Target, a CarD-like/TRCF RNAP-interacting domain-containing protein from Eubacteriales: MNHVKGETVVYGANGVCTIQEITEISFFNERPKKYYVLKPLFNNQAAVLYVPFDNEEMTSRMKPVISRDEAMSLISSVDEKTIEWIDDKNVRKSMFNKIISSGTREEIIALIRLINQRRDELSAEGKRLNMQDEKALAEAERRMNAEIAVALNIEPDKVAELFQEEAQKRLA

Starting design, a 74-residue minibinder: SKRKKILKKLKRLKRTYKRLMKIIDNPDDENFFGDDGDDDDGFDEDAFIDYAEKLQDTVVEYLHVYQQLQKLLQ

In silico complex, binder last:
Amino acid sequence: MNHVKGETVVYGANGVCTIQEITEISFFNERPKKYYVLKPLFNNQAAVLYVPFDNEEMTSRMKPVISRDEAMSLISSVDEKTIEWIDDKNVRKSMFNKIISSGTREEIIALIRLINQRRDELSAEGKRLNMQDEKALAEAERRMNAEIAVALNIEPDKVAELFQEEAQKRLA
Amino acid sequence: SKRKKILKKLKRLKRTYKRLMKIIDNPDDENFFGDDGDDDDGFDEDAFIDYAEKLQDTVVEYLHVYQQLQKLLQ
């Protein structure tokens, strides 16, 4: 699949990116190779990504952004996928990282919901999420909010509000 | 001393880069197939992604360190 400069794509755990450039680059004074140069959207701290143009295993990971209808469907189906909380923090961290990096969008949304529910349970007991779980939540939200924001043409901050509104409806 | 440390780091990064590029350019190697290397187990996408992420980290670090070196040599 050939992509063009300026195109918006989803690239694995990095989420939605823009193709800033398609150009030959020499790293370490080695022979130049052609790369897609990707910039993750809505993440000012993210490094630019370099995807070798001639490596099909890597380039096949560049996927289209979901449609508006798919984005709305994901928001309205927030409760349809469930994931269990794992008490062992090392096993839990590994599972969260795998879902964020290679899980389906439904799995990532279920992960966000799971951690938020745990946070609310802990807050009722006067406790807080540990740092590893907060980091996983932030990463999962960043990935999903950015893609949905592009699909709906809204700010990423508004996406979290839509999920919260849908979650509140289900509790009512 | 700063210059020597930077040059040593670039040399290590270059070796890592070359090793990772070779691995990434050969996805049919046994590194990417199940425990016994049988093609019927399918391609280990998680392993490939791990190597690709290490390559990306190496390139980003190279660019950062190279900028530091250029600054010192001006």

The site on the target includes a loop carrying Phe27, Phe28 and Glu30, strand residues Tyr11, Leu49 and Tyr50, and a helix bearing Glu57, Met58 and Arg61. The binder meets it mainly with two helices. All structures and binding outcomes here are computed, not measured. Each mutant is made from the incumbent, the best design so far, and compared with it.

## Mutant 1

Q: What do Phe48Tyr, Tyr62Arg and Leu63Phe, all in the binder's second helix, do together?

A: The mutant ranks far lower and is dropped. The binder shifts position. Tyr48 hydrogen-bonds to target Arg61 but leaves Met58. Arg62 pairs with target Glu30, giving up the tyrosine's packing and backbone hydrogen bond with Phe28, while Phe63 only grazes target Phe27. Binder Leu13 and Lys14 also lose target Phe28. Uncovering that ring may be costly, though no single substitution can be blamed.

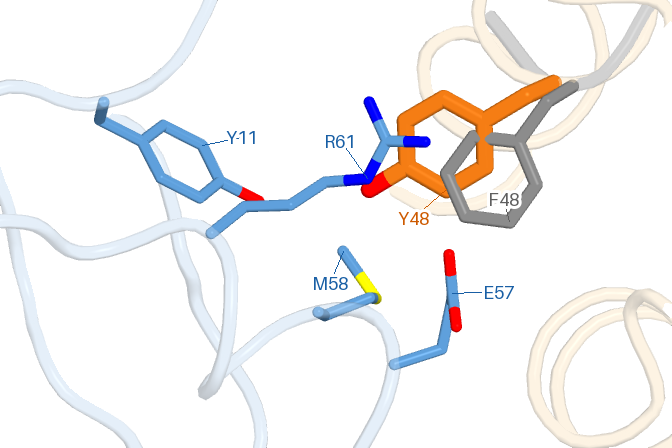
Phe48Tyr near target Tyr11, Glu57, Met58 and Arg61, with the old binder laid onto the new pose (old side chain gray, new orange, target residues blue). The close-ups each come from a single predicted structure, whose polar contacts are dashed; a bond that most other predictions lack is treated as absent in the text.

## Mutant 2

Q: How does Phe48Trp fare?

A: It is a better predicted binder and becomes the incumbent. Like phenylalanine, tryptophan rests against target Glu57 and Met58. Nearby, binder Ile24 gains contact with target Pro52 and Asn55, and binder Ile49 with Arg61. The larger ring probably covers this helical surface more fully.

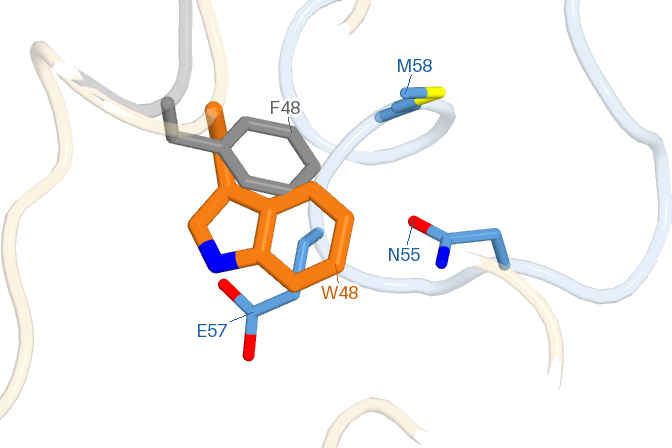
Phe48Trp with target Asn55, Glu57 and Met58.

## Mutant 3

Q: What follows from Gln56Phe, midway along the second helix?

A: Predicted binding is much weaker, and the incumbent stays. Gln56 lies against target Leu49 and hydrogen-bonds to the backbone of Tyr50; the mutant cannot be placed reliably on the target at all. Phenylalanine is bulky and has no group to make that bond, so it likely suits the strand's polar edge poorly.

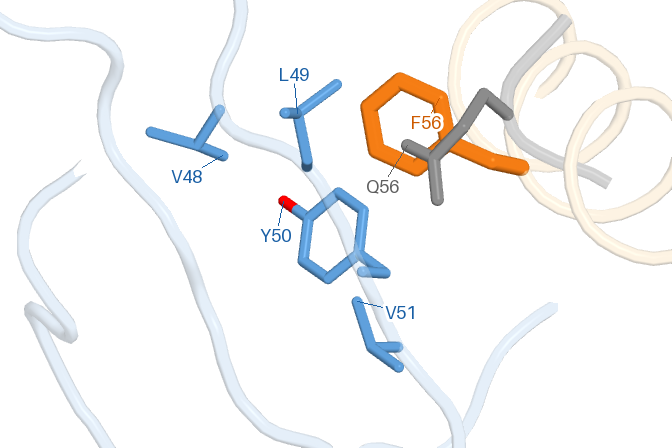
Gln56Phe laid onto the earlier design's pose, beside target Val48, Leu49, Tyr50 and Val51.

## Mutant 4

Q: Where do Ile49Leu, Ala52Glu and Val59Gln leave the design?

A: It ranks higher, and all three are carried forward. Ala52 touched only target Met58, whereas Glu52 also reaches Tyr11 and hydrogen-bonds to it. Gln59 keeps valine's contacts with target Phe27 and Tyr50, and Leu49 brushes target Arg61 more lightly than isoleucine did.

Elsewhere, binder Glu45 gains a salt bridge to target Arg61 and binder Asp25 a hydrogen bond to Asn55, while binder Tyr17 loses its bond to Tyr35. The new polar contacts plausibly help, but the credit belongs to the set.

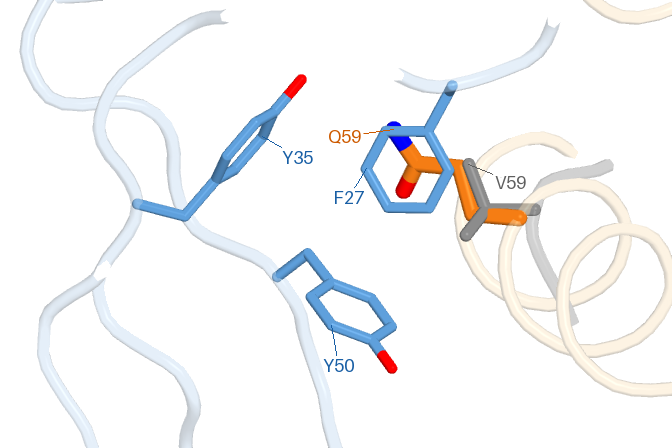
Val59Gln with target Phe27, Tyr35 and Tyr50.

## Mutant 5

Q: What is the effect of Thr58Val in the second helix?

A: The ranking is essentially unchanged, so threonine stays. Both side chains sit against target Phe28. They have nearly the same branched shape, which seems to matter more here than the hydroxyl.

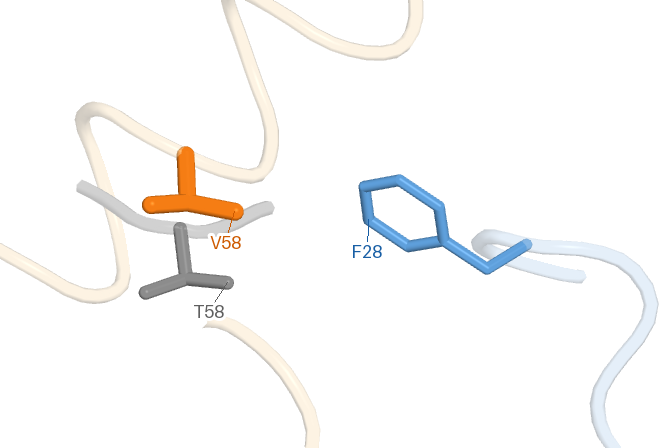
Thr58Val beside target Phe28.

## Mutant 6

Q: How does Lys18Arg, in the first helix, compare?

A: Predicted binding holds about level, and lysine is kept. Arginine makes the same salt bridge to target Glu30, and binder Lys14 adds some contact with that residue. Either positive side chain appears to serve.

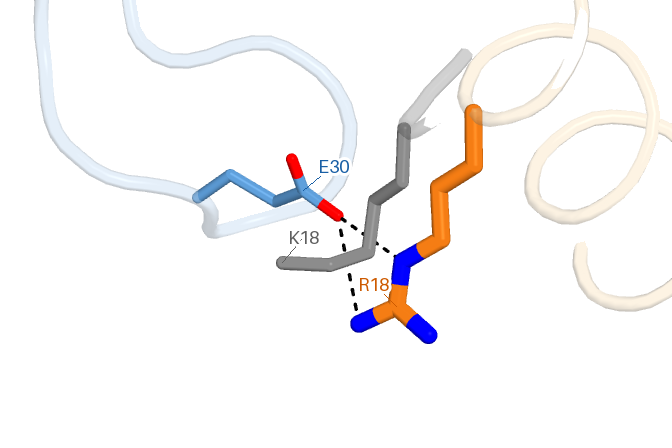
Lys18Arg beside target Glu30.

## Mutant 7

Q: What comes of combining Tyr17Phe, Lys18Arg and Asp46Gln?

A: This mutant roughly ties with the incumbent and is not adopted. Phe17 lies against target Phe27 and Phe28 as tyrosine does, and Arg18 keeps the bridge to Glu30. Tyr17 no longer bonds to target Tyr35 in the incumbent, so its hydroxyl may be dispensable. Gln46 hydrogen-bonds to target Ser101 where aspartate had no lasting partner, without net benefit.

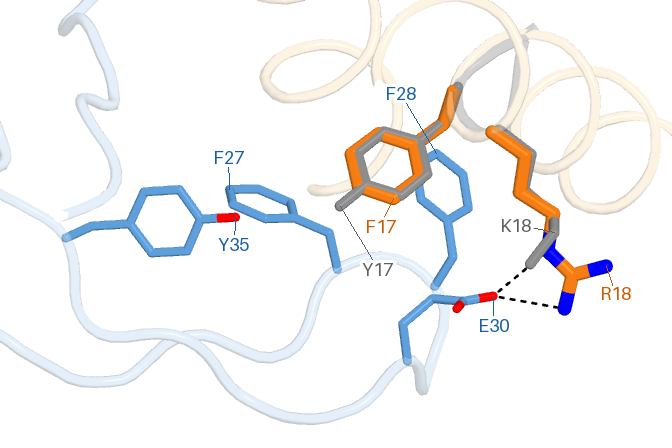
Tyr17Phe and Lys18Arg with target Phe27, Phe28, Glu30 and Tyr35.

## Mutant 8

Q: What happens with Leu13Val, Glu45Gln and Asp46Glu?

A: The result is a much poorer predicted binder, and it is discarded. Val13 still meets target Phe28, and Glu46 just reaches target Lys98. Neutral Gln45 loses the salt bridge to target Arg61, which pairs with binder Glu52 instead. Binder Lys14 also loses its bonds to target Phe28 and Glu30, and binder Ile24 its backbone bond to Asn55. The missing charge at 45 is a reasonable suspect, but it is not isolated.

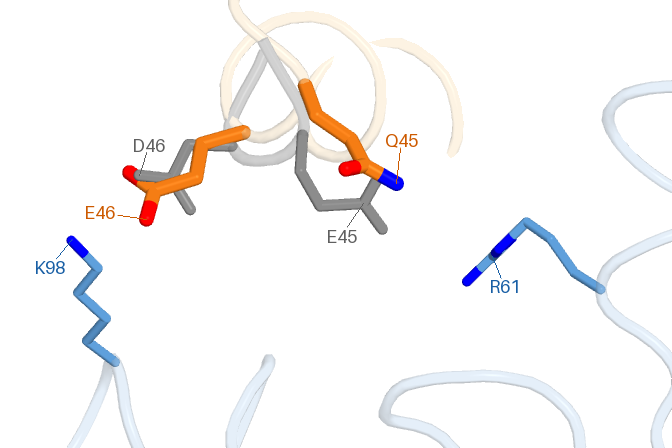
Glu45Gln and Asp46Glu with target Arg61 and Lys98.

## Mutant 9

Q: What does Lys8Arg do in the first helix?

A: It ranks about the same, leaving the incumbent in place. Neither residue makes lasting contact with the target, and the charge is conserved, so little effect would be expected.

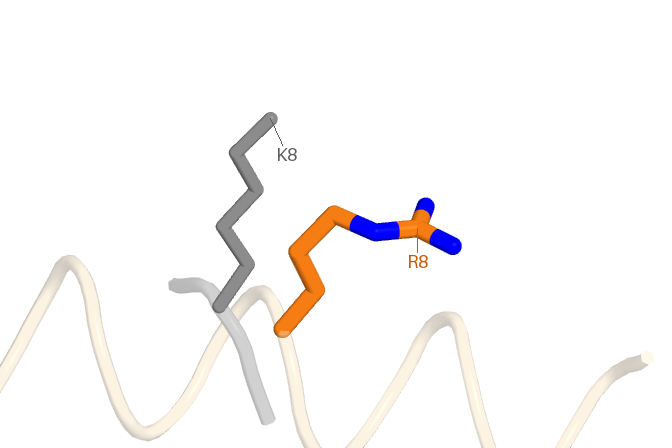
Lys8Arg, with no target residue close enough to draw.

## Mutant 10

Q: How does the design respond to Glu45Pro, early in the second helix?

A: Predicted binding is far weaker, so glutamate remains. Proline cannot form the salt bridge, and target Arg61 again turns to binder Glu52. The first helix also loses its Lys14 bridge to target Glu30 and its Ile24 backbone bond to Asn55. Together with mutant 8, this suggests that Glu45 helps seat the whole binder, although proline may also disturb the local backbone.

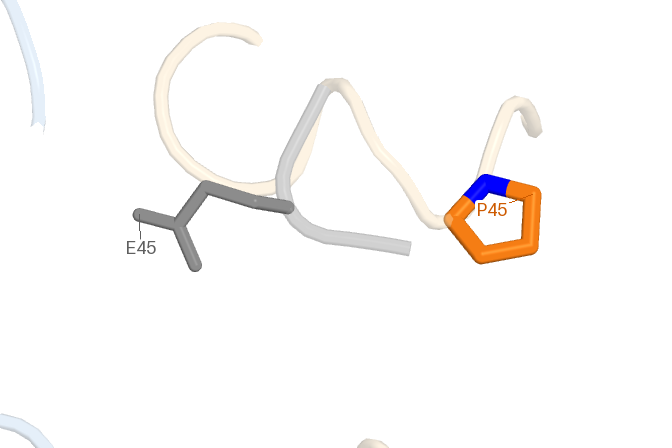
Glu45Pro, with the old binder laid onto the new pose and no target residue near enough to draw.

## Mutant 11

Q: What is the outcome of Trp48Glu?

A: It ranks far below the incumbent, which keeps its tryptophan. That ring spans target Glu57, Met58 and Arg61, whereas glutamate holds on to none of them. Bonds from binder Lys14 and Ile24 to the target go too. Losing a broad nonpolar surface probably explains the drop, perhaps compounded by repulsion from target Glu57.

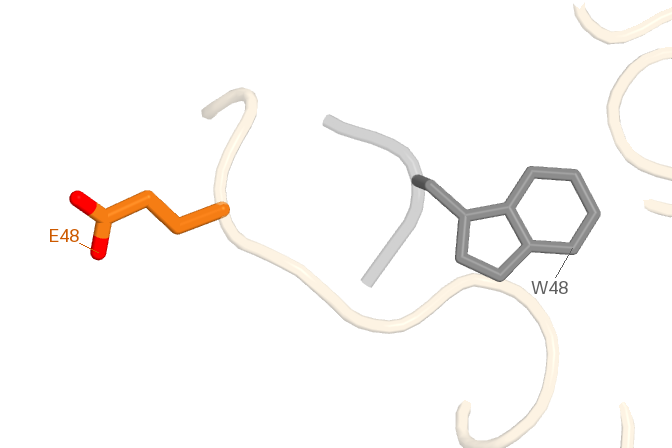
Trp48Glu, with the old binder laid onto the new pose and no target residue within drawing range.

## Mutant 12

Q: How do Lys18Glu, Glu45Val and Leu63Gln fare as a group?

A: They give a far poorer predicted binder and are rejected. No trustworthy binding arrangement emerges, so only the old contacts offer clues. Lys18 paired with target Glu30, Glu45 with target Arg61, and Leu63 nestled against target Phe27 and Tyr50. The mutant reverses one charge, removes another and makes a hydrophobic contact polar; any of these could contribute.

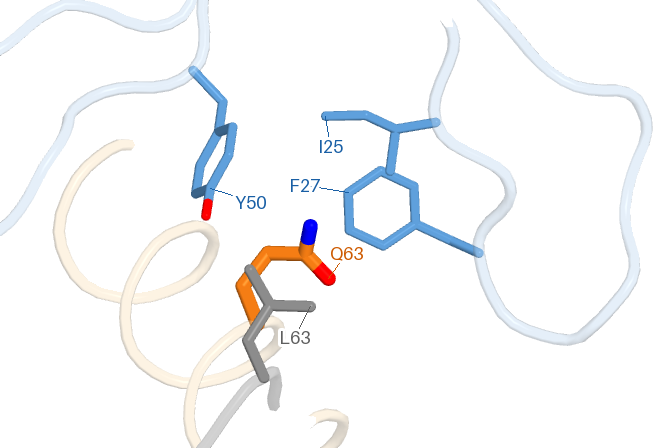
Leu63Gln with target Ile25, Phe27 and Tyr50.

## Mutant 13

Q: What does Leu63Phe do by itself?

A: Predicted binding is about as strong as before, and leucine is retained. The ring keeps contact with target Phe27 and Tyr50 and extends to Ile25. Binder Asp25 gains a salt bridge to target Lys33, but binder Tyr62 loses its hydrogen bond to the Phe28 backbone, so gains and losses may cancel. This points toward the other substitutions in mutant 1, although the background differs.

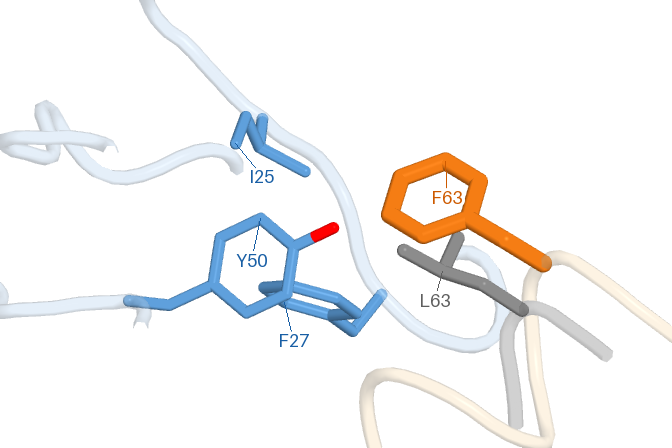
Leu63Phe with target Ile25, Phe27 and Tyr50.

## Mutant 14

Q: Where does Glu52Tyr rank?

A: Much lower, and it is not kept. Tyrosine touches target Pro52 and Met58 but abandons Tyr11, with which glutamate both packs and hydrogen-bonds. Binder Lys14 and Ile24 again lose their bonds to the target. The rigid ring may fit this space badly enough to unsettle the first helix.

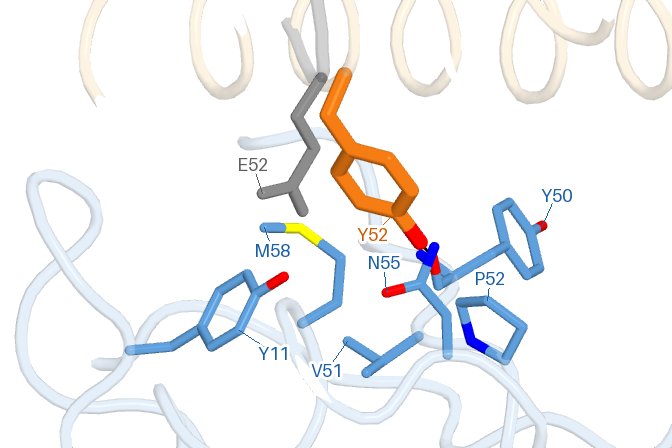
Glu52Tyr among target Tyr11, Tyr50, Val51, Pro52, Asn55 and Met58.

## Mutant 15

Q: What results from Ile24Asp, Glu52Ile and Gln56Asn?

A: The mutant ranks lower, so the incumbent stands. Asp24, in the first helix, still hydrogen-bonds to target Asn55, but binder Asp25 no longer does. Ile52 keeps target Met58 and loses Tyr11. Asn56 bonds to the backbone of target Val48 and Tyr50, so a shorter amide can still engage the strand. Binder Lys14 loses its bonds to target Phe28 and Glu30. Losing Tyr11 echoes mutant 14, though the three substitutions cannot be separated.

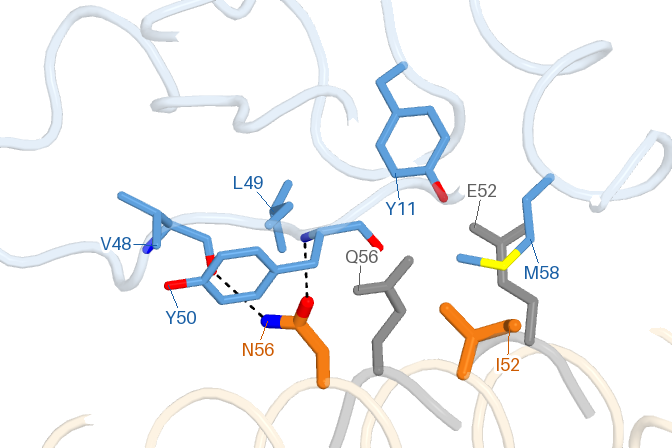
Gln56Asn and Glu52Ile with target Tyr11, Val48, Leu49, Tyr50 and Met58.

## What the target asks of a binder

The overall best is mutant 4, carrying Phe48Trp, Ile49Leu, Ala52Glu and Val59Gln. Its predicted binding is far stronger than the starting design's, and its interface is modelled with confidence.

Final sequence: SKRKKILKKLKRLKRTYKRLMKIIDNPDDENFFGDDGDDDDGFDEDAWLDYEEKLQDTQVEYLHVYQQLQKLLQ

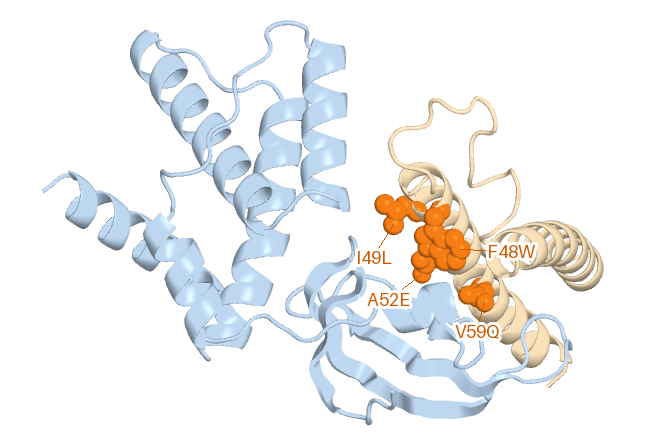
The final complex, with the target pale blue, the binder pale orange and side chains that differ from the start as orange spheres.

Along the target's helix, the predictions favor a large aromatic at binder position 48, with tryptophan the best tried, and a glutamate at 45 to pair with Arg61. Beside the target's strands, they favor glutamate at 52 for Tyr11 and an amide side chain at 56 for the Tyr50 backbone.

Around target Phe27 and Phe28, the favored designs keep binder Leu13, Gln59 and Tyr62, an aromatic at 17, threonine or valine at 58, and leucine or phenylalanine at 63. Positive residues at 14 and 18 complement target Glu30. Conservative swaps at 8, 18 and 58 bring no predicted gain.

The predictions argue against glutamate at 48, proline at 45, tyrosine at 52 and phenylalanine at 56. Less certainly, since these were changed only in combinations, they also discourage other neutral residues at 45, a negative charge at 18, arginine at 62 and glutamine at 63.